A phenylalanine on a helix, flanked in sequence by a lysine and an aspartate, marks the binding site on this target, a dinitrogenase iron-molybdenum cofactor biosynthesis domain-containing protein from Prolixibacter. The binder is a nanobody. No design here has been made or assayed; all structures and effects on binding are computed.

Target: MKTIITSKGSELTALFEKRFGRAAYYCIYDENSESISFIPNEQANAHGGAGTNAAGKMLELGIERIVSGDIGPKAKDVLEKFDVEMISLTDTGQTIEQIIRQLKTK

Starting nanobody: QVQLQESGGGLVQAGGSLRLSCAASGNIGSGFILGWYRQAPGKEREFVAGIFAERRKYADSVKGRFTISRDNAKNTVYLQMNSLKPEDTAVYYCAAEDLIEGTTYWGQGTQVTVSS

Structure prediction before any mutation:
Amino acid sequence: MKTIITSKGSELTALFEKRFGRAAYYCIYDENSESISFIPNEQANAHGGAGTNAAGKMLELGIERIVSGDIGPKAKDVLEKFDVEMISLTDTGQTIEQIIRQLKTK
Amino acid sequence: QVQLQESGGGLVQAGGSLRLSCAASGNIGSGFILGWYRQAPGKEREFVAGIFAERRKYADSVKGRFTISRDNAKNTVYLQMNSLKPEDTAVYYCAAEDLIEGTTYWGQGTQVTVSS
Repeated sequence: MKTIITSKGSELTALFEKRFGRAAYYCIYDENSESISFIPNEQANAHGGAGTNAAGKMLELGIERIVSGDIGPKAKDVLEKFDVEMISLTDTGQTIEQIIRQLKTK
Repeated sequence: QVQLQESGGGLVQAGGSLRLSCAASGNIGSGFILGWYRQAPGKEREFVAGIFAERRKYADSVKGRFTISRDNAKNTVYLQMNSLKPEDTAVYYCAAEDLIEGTTYWGQGTQVTVSS
């Protein structure tokens, strides 16, 4: 399963970012290969469509699950259309590593 | 600006097959969701199938019978409809949704009629 976690930085010690389309980085956790990587969000500062653009990127990357906080309604519609699971977190003080550990114990 | 043109509709007996085509003109690329919708008389337009990159989605009523595909070289999306039923009778519309600008482009529709 490939999971995206929205992140404020490009390392495991980075804080979780609640904004889906405006996150500075996306952490890709591939459960099958146990690989973890970070990609920058080139559209974080776009004047419009940041959420739907990010949703399209998730589909292109083969993402099956998204861990974020604030996902706009248009982005949700796109992601639901292709059966992408969305997990909304309210605790924004966690690191990416802490979130990955939680995903592994569930 | 995107323009869409459907073709391949017609009259077919129940159990038969049809292949719909949707030719796109203009700037469509990887940032578009391409899909098929249908509208029967007196009903609202409903989703049939969609394709984005390697991902495909089907309405439950057509799973296993319909297949969506894309030919990037011809800028064309297809809907292969097998095991057709009278309830598949509708006008079928091609759609292209621009994920960057949020605009959805529609074709004019092609009639599919399935007789029992």

Numbering runs sequentially along each chain and follows no antibody scheme. Every change is made in the binder, and each step is compared with the parent, the best design so far.

Up, down or flat: how do p.Ile33Thr, p.Ile51Tyr and p.Arg56Thr together affect predicted binding?

Result: Far down. In the parent, Ile33 of CDR1 rests against the target's Val78 and Phe82, while Ile51 and Arg56 of CDR2 only graze Phe82. The variant has no reliable modelled placement. A polar threonine may suit that greasy patch poorly, but the changes cannot be separated.

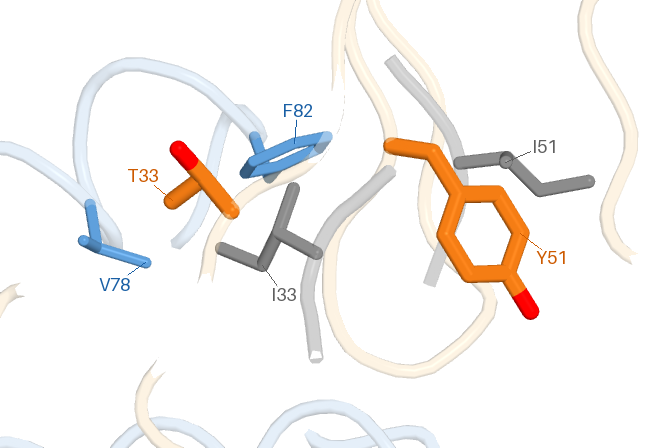
p.Ile33Thr and p.Ile51Tyr near target Val78 and Phe82, with old side chains gray, new ones orange and target residues blue. The close-ups each come from a single predicted structure, whose polar contacts are dashed; the text counts only contacts that most of the models share.

In which direction do p.Ile33Met, p.Gly50Ser and p.Ala53Arg shift predicted affinity?

Result: Downward. Again no dependable pose emerges. Methionine keeps position 33 hydrophobic but is more flexible, and the other changes enlarge CDR2 residues that skim the target's Phe82 and Glu60. Any of them could be responsible.

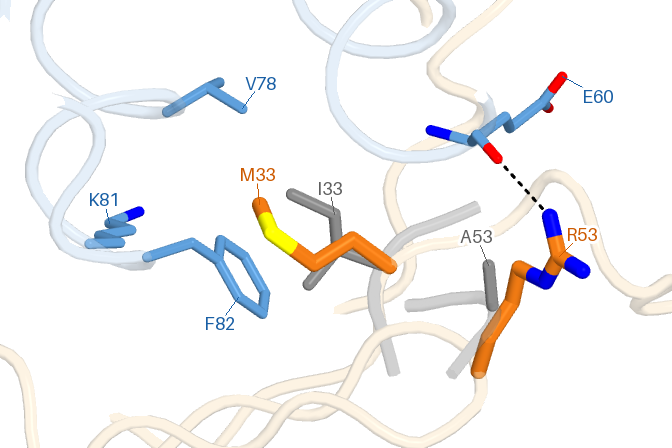
p.Ile33Met and p.Ala53Arg with target Glu60, Val78, Lys81 and Phe82.

A colleague thinks p.Lys57Asn binds more poorly than the parent. Do the predictions agree?

Result: No, it is predicted to bind more strongly, and it becomes the parent. Lys57 of CDR2 lies against the target's Lys81, Phe82 and Asp83, forming a salt bridge with the aspartate. Asparagine keeps the Phe82 contact and hydrogen-bonds to Asp83 and the Lys81 backbone. A short, neutral, polar group plausibly fits better beside the target's positive lysine.

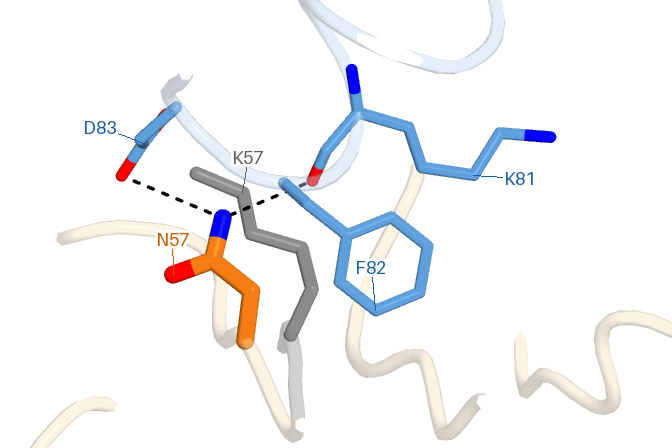
p.Lys57Asn with target Lys81, Phe82 and Asp83.

Does p.Arg56Thr alone send predicted binding up, send it down or leave it flat?

Result: Flat, so the parent stays. Either side chain merely brushes the target's Phe82, which suggests that this arginine contributes little and is unlikely to explain the first step's loss by itself.

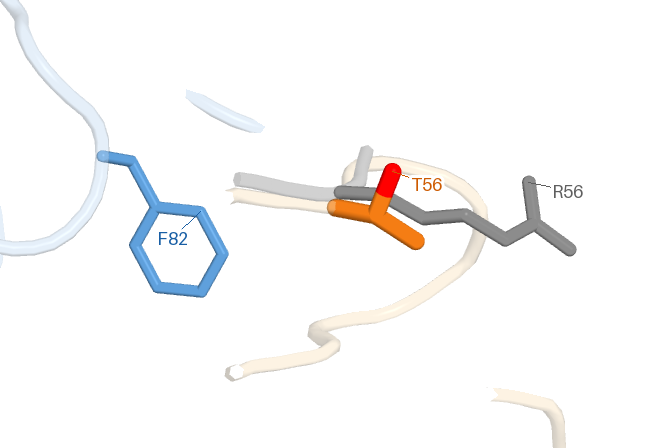
p.Arg56Thr beside target Phe82.

Which way is p.Arg55Gln expected to move affinity?

Result: Steeply downward. Arg55 of CDR2 lies along the target's Leu59 and Phe82 and hydrogen-bonds to the backbone of target Ile63 and Phe82. Glutamine retains the packing but loses the bonds. Arginine's reach and its guanidinium group, a good donor to backbone carbonyls, appear to be what counts.

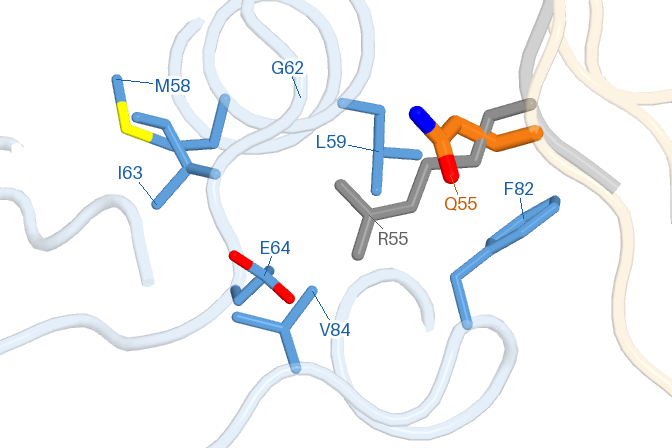
p.Arg55Gln among target residues including Leu59, Ile63 and Phe82.

Is my colleague right to expect weaker binding from p.Ile51Asn, p.Phe52Ile and p.Arg56Pro together?

Result: Yes, the prediction is weaker. The binder's Phe52, in CDR2, covers the target's Gly56, Leu59, Glu60 and Phe82, whereas isoleucine reaches only Leu59 and Phe82. Positions 51 and 56 stay peripheral. Binder Ala53 gains contact with target Glu60, and binder Leu99 a backbone bond to target Asn53, without making up the difference. Losing the broad ring is a plausible cause, though proline could also strain the loop.

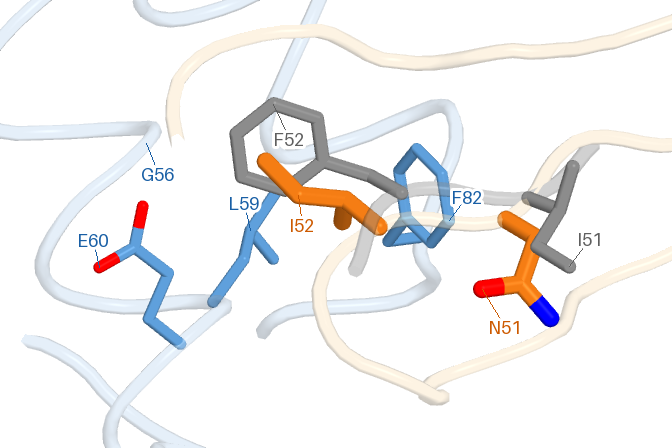
p.Phe52Ile and p.Ile51Asn with target Gly56, Leu59, Glu60 and Phe82.

Up, down or flat: what is the computed effect of p.Gly50Ser on binding?

Result: Down. Serine, like glycine, hardly meets the target, but its neighbours' contacts shift. The binder's framework residues Tyr37 and Phe47 lose, respectively, a hydrogen bond and packing with target Lys81. Binder Asn57 settles against Lys81 but gives up its bond to target Asp83. There seems to be little room for even a small side chain.

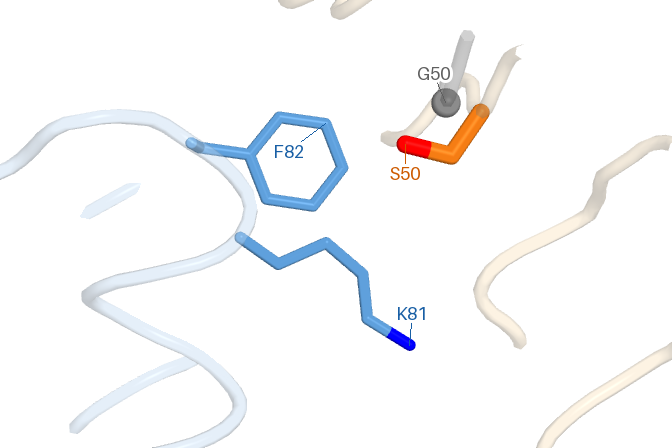
p.Gly50Ser near target Lys81 and Phe82.

Predict the direction in which p.Phe52Asn, p.Asn57Thr and p.Ile100Tyr shift affinity.

Result: Sharply downward in the prediction, with no trustworthy pose. The changes remove the ring covering target Gly56 and Leu59, alter the bonding partner of target Asp83, and enlarge a CDR3 residue that grazes target Asn53. The ring is a natural suspect, but it is not tested alone.

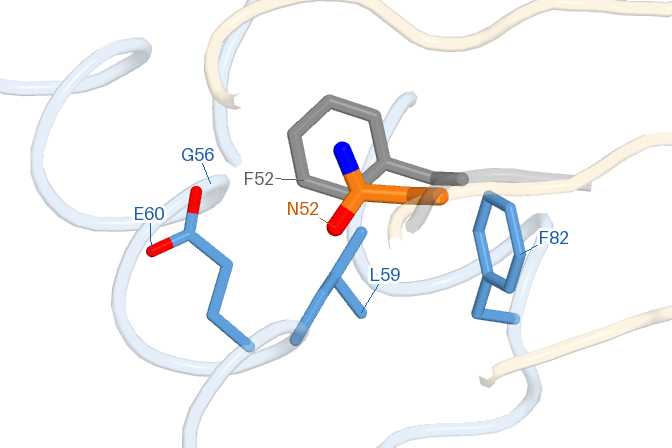
p.Phe52Asn with target Gly56, Leu59, Glu60 and Phe82.

My colleague suspects that p.Asn57Thr, p.Glu101Gly and p.Gly102Ser weaken binding. What is your opinion?

Result: Predicted binding is comparable, and the parent is kept. Threonine loses the bond to target Asp83, but preserves the one to the Lys81 backbone and nestles against Lys81 and Phe82. In CDR3, position 101 makes no lasting contact either way, and Ser102 only skims target Thr52 and Lys74. Threonine at 57 therefore seems an unlikely sole cause of the previous step's drop.

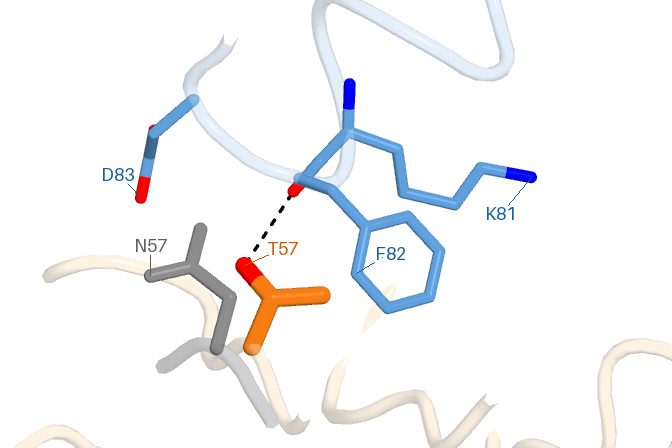
p.Asn57Thr with target Lys81, Phe82 and Asp83.

Is modelled binding up, down or flat with p.Arg55Asn, p.Arg56Pro and p.Glu97Asn?

Result: Far down, and the pose is uncertain. Asparagine is probably too short to make Arg55's backbone bonds, in keeping with the glutamine result. Glu97 of CDR3 sits near the like-charged target Asp77, but also forms a salt bridge with target Lys81 that a neutral amide cannot. Each change's share is unknown.

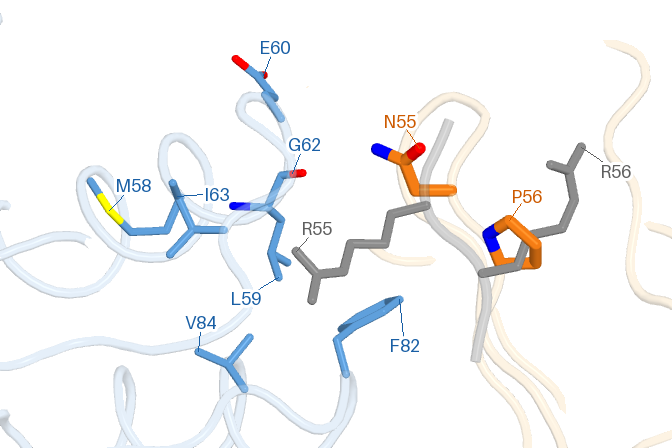
p.Arg55Asn and p.Arg56Pro, laid onto the parent's pose, near target Leu59, Ile63 and Phe82.

Where do p.Asn57Lys, p.Glu97Lys and p.Leu99Phe take predicted affinity?

Result: A long way downward, with no convincing placement. Lys57 undoes the earlier gain, and Lys97 replaces the salt-bridge partner of target Lys81 with a like charge. Leu99 of CDR3 leans on target Val78 while its backbone bonds to target Thr52, and a bulkier ring might disturb that fit. All three may contribute.

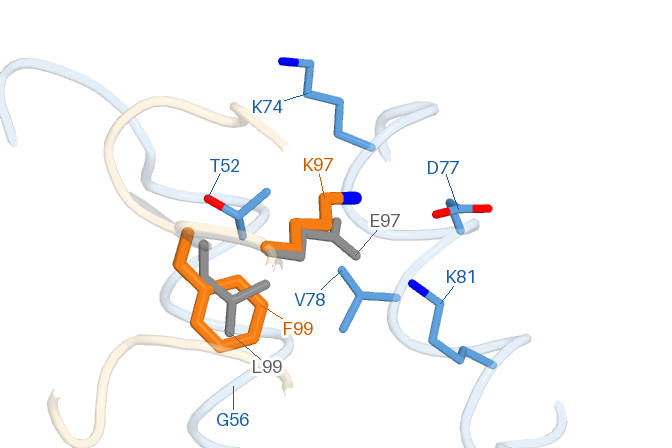
p.Leu99Phe and p.Glu97Lys, laid onto the parent's pose, with target residues including Thr52, Asp77, Val78 and Lys81.

Is it true, as my colleague believes, that p.Gly29Asn, p.Ile33Leu and p.Gly102Glu give a poorer binder?

Result: No, the computed binding is stronger, and all three pass into the new parent. Position 29 in CDR1 stays clear of the target, and Leu33 keeps isoleucine's contacts with target Val78 and Phe82. Where Gly102 only grazed target Lys74, glutamate rests against target Gly49 and Thr52. Binder Tyr37 adds packing on target Lys81 and binder Leu99 a backbone bond with target Asn53, although binder Phe52 slips off target Phe82. The wider CDR3 footprint may explain the gain, but no change is isolated.

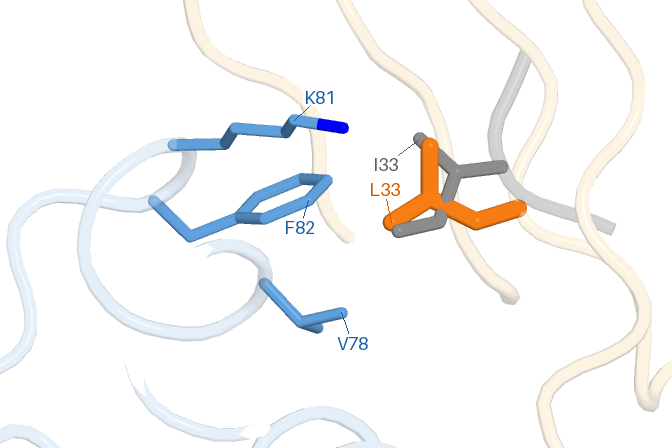
p.Ile33Leu with target Val78, Lys81 and Phe82.

Answer with up, down or flat: how do p.Gly50His, p.Ile51Ser and p.Leu99Val affect predicted binding?

Result: Far down, with no settled pose. Histidine brings a ring to a position where even serine is unfavorable, and Ser51 replaces a residue with scant target contact. Valine shortens a side chain that now lies against target Thr52 and Val78. Crowding and lost packing are both possible.

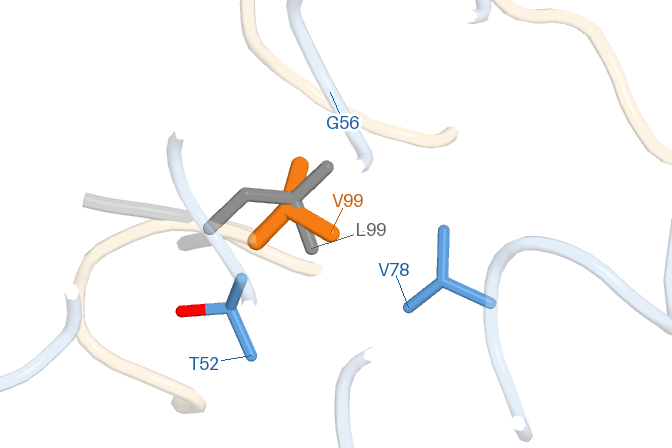
p.Leu99Val with target Thr52, Gly56 and Val78.

In which direction is p.Ile100Val expected to shift affinity?

Result: Neither, and the parent stands. Both residues lightly brush the target's Gly48, Gly49 and Asn53, so trimming one carbon at this edge apparently costs little.

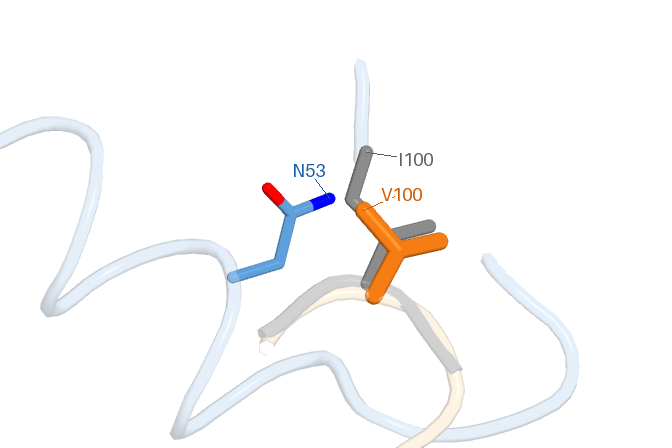
p.Ile100Val beside target Asn53.

My colleague expects p.Gly50Leu, p.Phe52Gln and p.Leu99Tyr to bind less well than the parent. Would you agree?

Result: Yes, the predicted loss is large, and no reliable pose is found. The variant fills the seemingly tight position 50, strips the ring from target Gly56, Leu59 and Glu60, and enlarges the residue facing target Thr52 and Val78. This fits earlier losses involving these positions without singling one out.

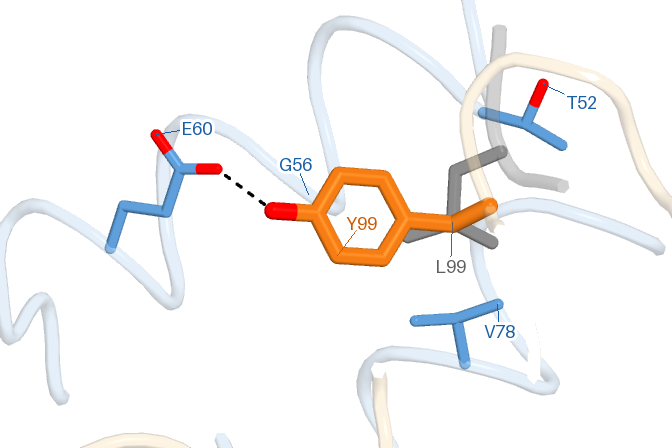
p.Leu99Tyr with target Thr52, Gly56, Glu60 and Val78.

Up, down or flat: what does p.Tyr58Glu do to predicted binding?

Result: Up, and the change is kept. Neither residue at this CDR2 position touches the target steadily. The only new feature is binder Asp60 approaching the like-charged target Asp83, so the contacts do not explain the gain.

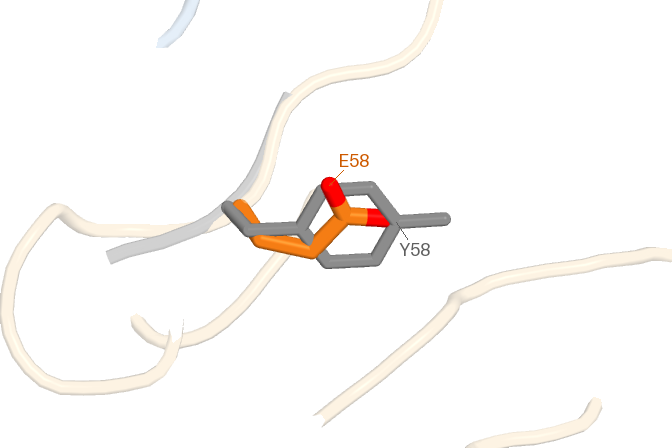
p.Tyr58Glu, with no target residue close enough to be drawn.

The best design overall carries p.Gly29Asn, p.Ile33Leu, p.Lys57Asn, p.Tyr58Glu and p.Gly102Glu, and is predicted to bind far better than the starting nanobody. Its confidently modelled interface also includes a salt bridge from binder Lys63 to target Asp83 and a hydrogen bond from binder Glu102 to target Thr52.

Final nanobody: QVQLQESGGGLVQAGGSLRLSCAASGNINSGFLLGWYRQAPGKEREFVAGIFAERRNEADSVKGRFTISRDNAKNTVYLQMNSLKPEDTAVYYCAAEDLIEETTYWGQGTQVTVSS

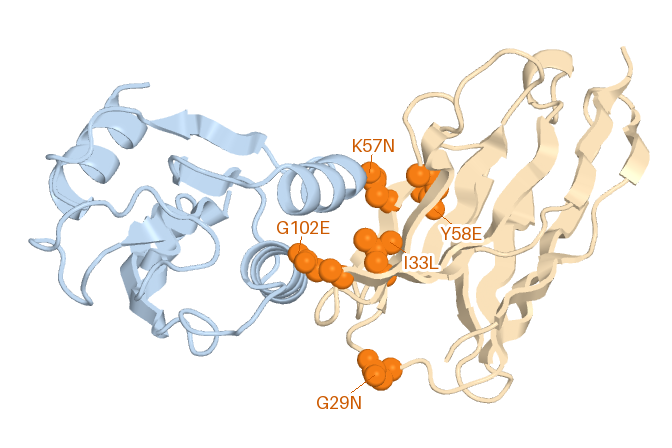
The whole final complex, with the target pale blue, the binder pale orange and side chains that differ from the start as orange spheres.

The predictions favor a binder that covers the target's hydrophobic patch and secures its polar rim. For the cover, they favor leucine or isoleucine at binder position 33 against target Val78 and Phe82, phenylalanine at 52 over target Gly56 and Leu59, and leucine at 99 against target Thr52 and Val78, though these preferences rest on combined changes. At the rim, they favor arginine at 55 to reach the target backbone and a short, neutral, polar residue at 57. The best design also holds target Lys81 with Tyr37, Phe47 and Glu97, and extends to target Thr52 with Glu102. Binder positions 56, 100 and 101 tolerate some variation. The clearest things to avoid are shortening Arg55 and adding a side chain at Gly50; removing the Phe52 ring, resizing Leu99 or taking the negative charge from Glu97 also accompanies weaker predicted binding.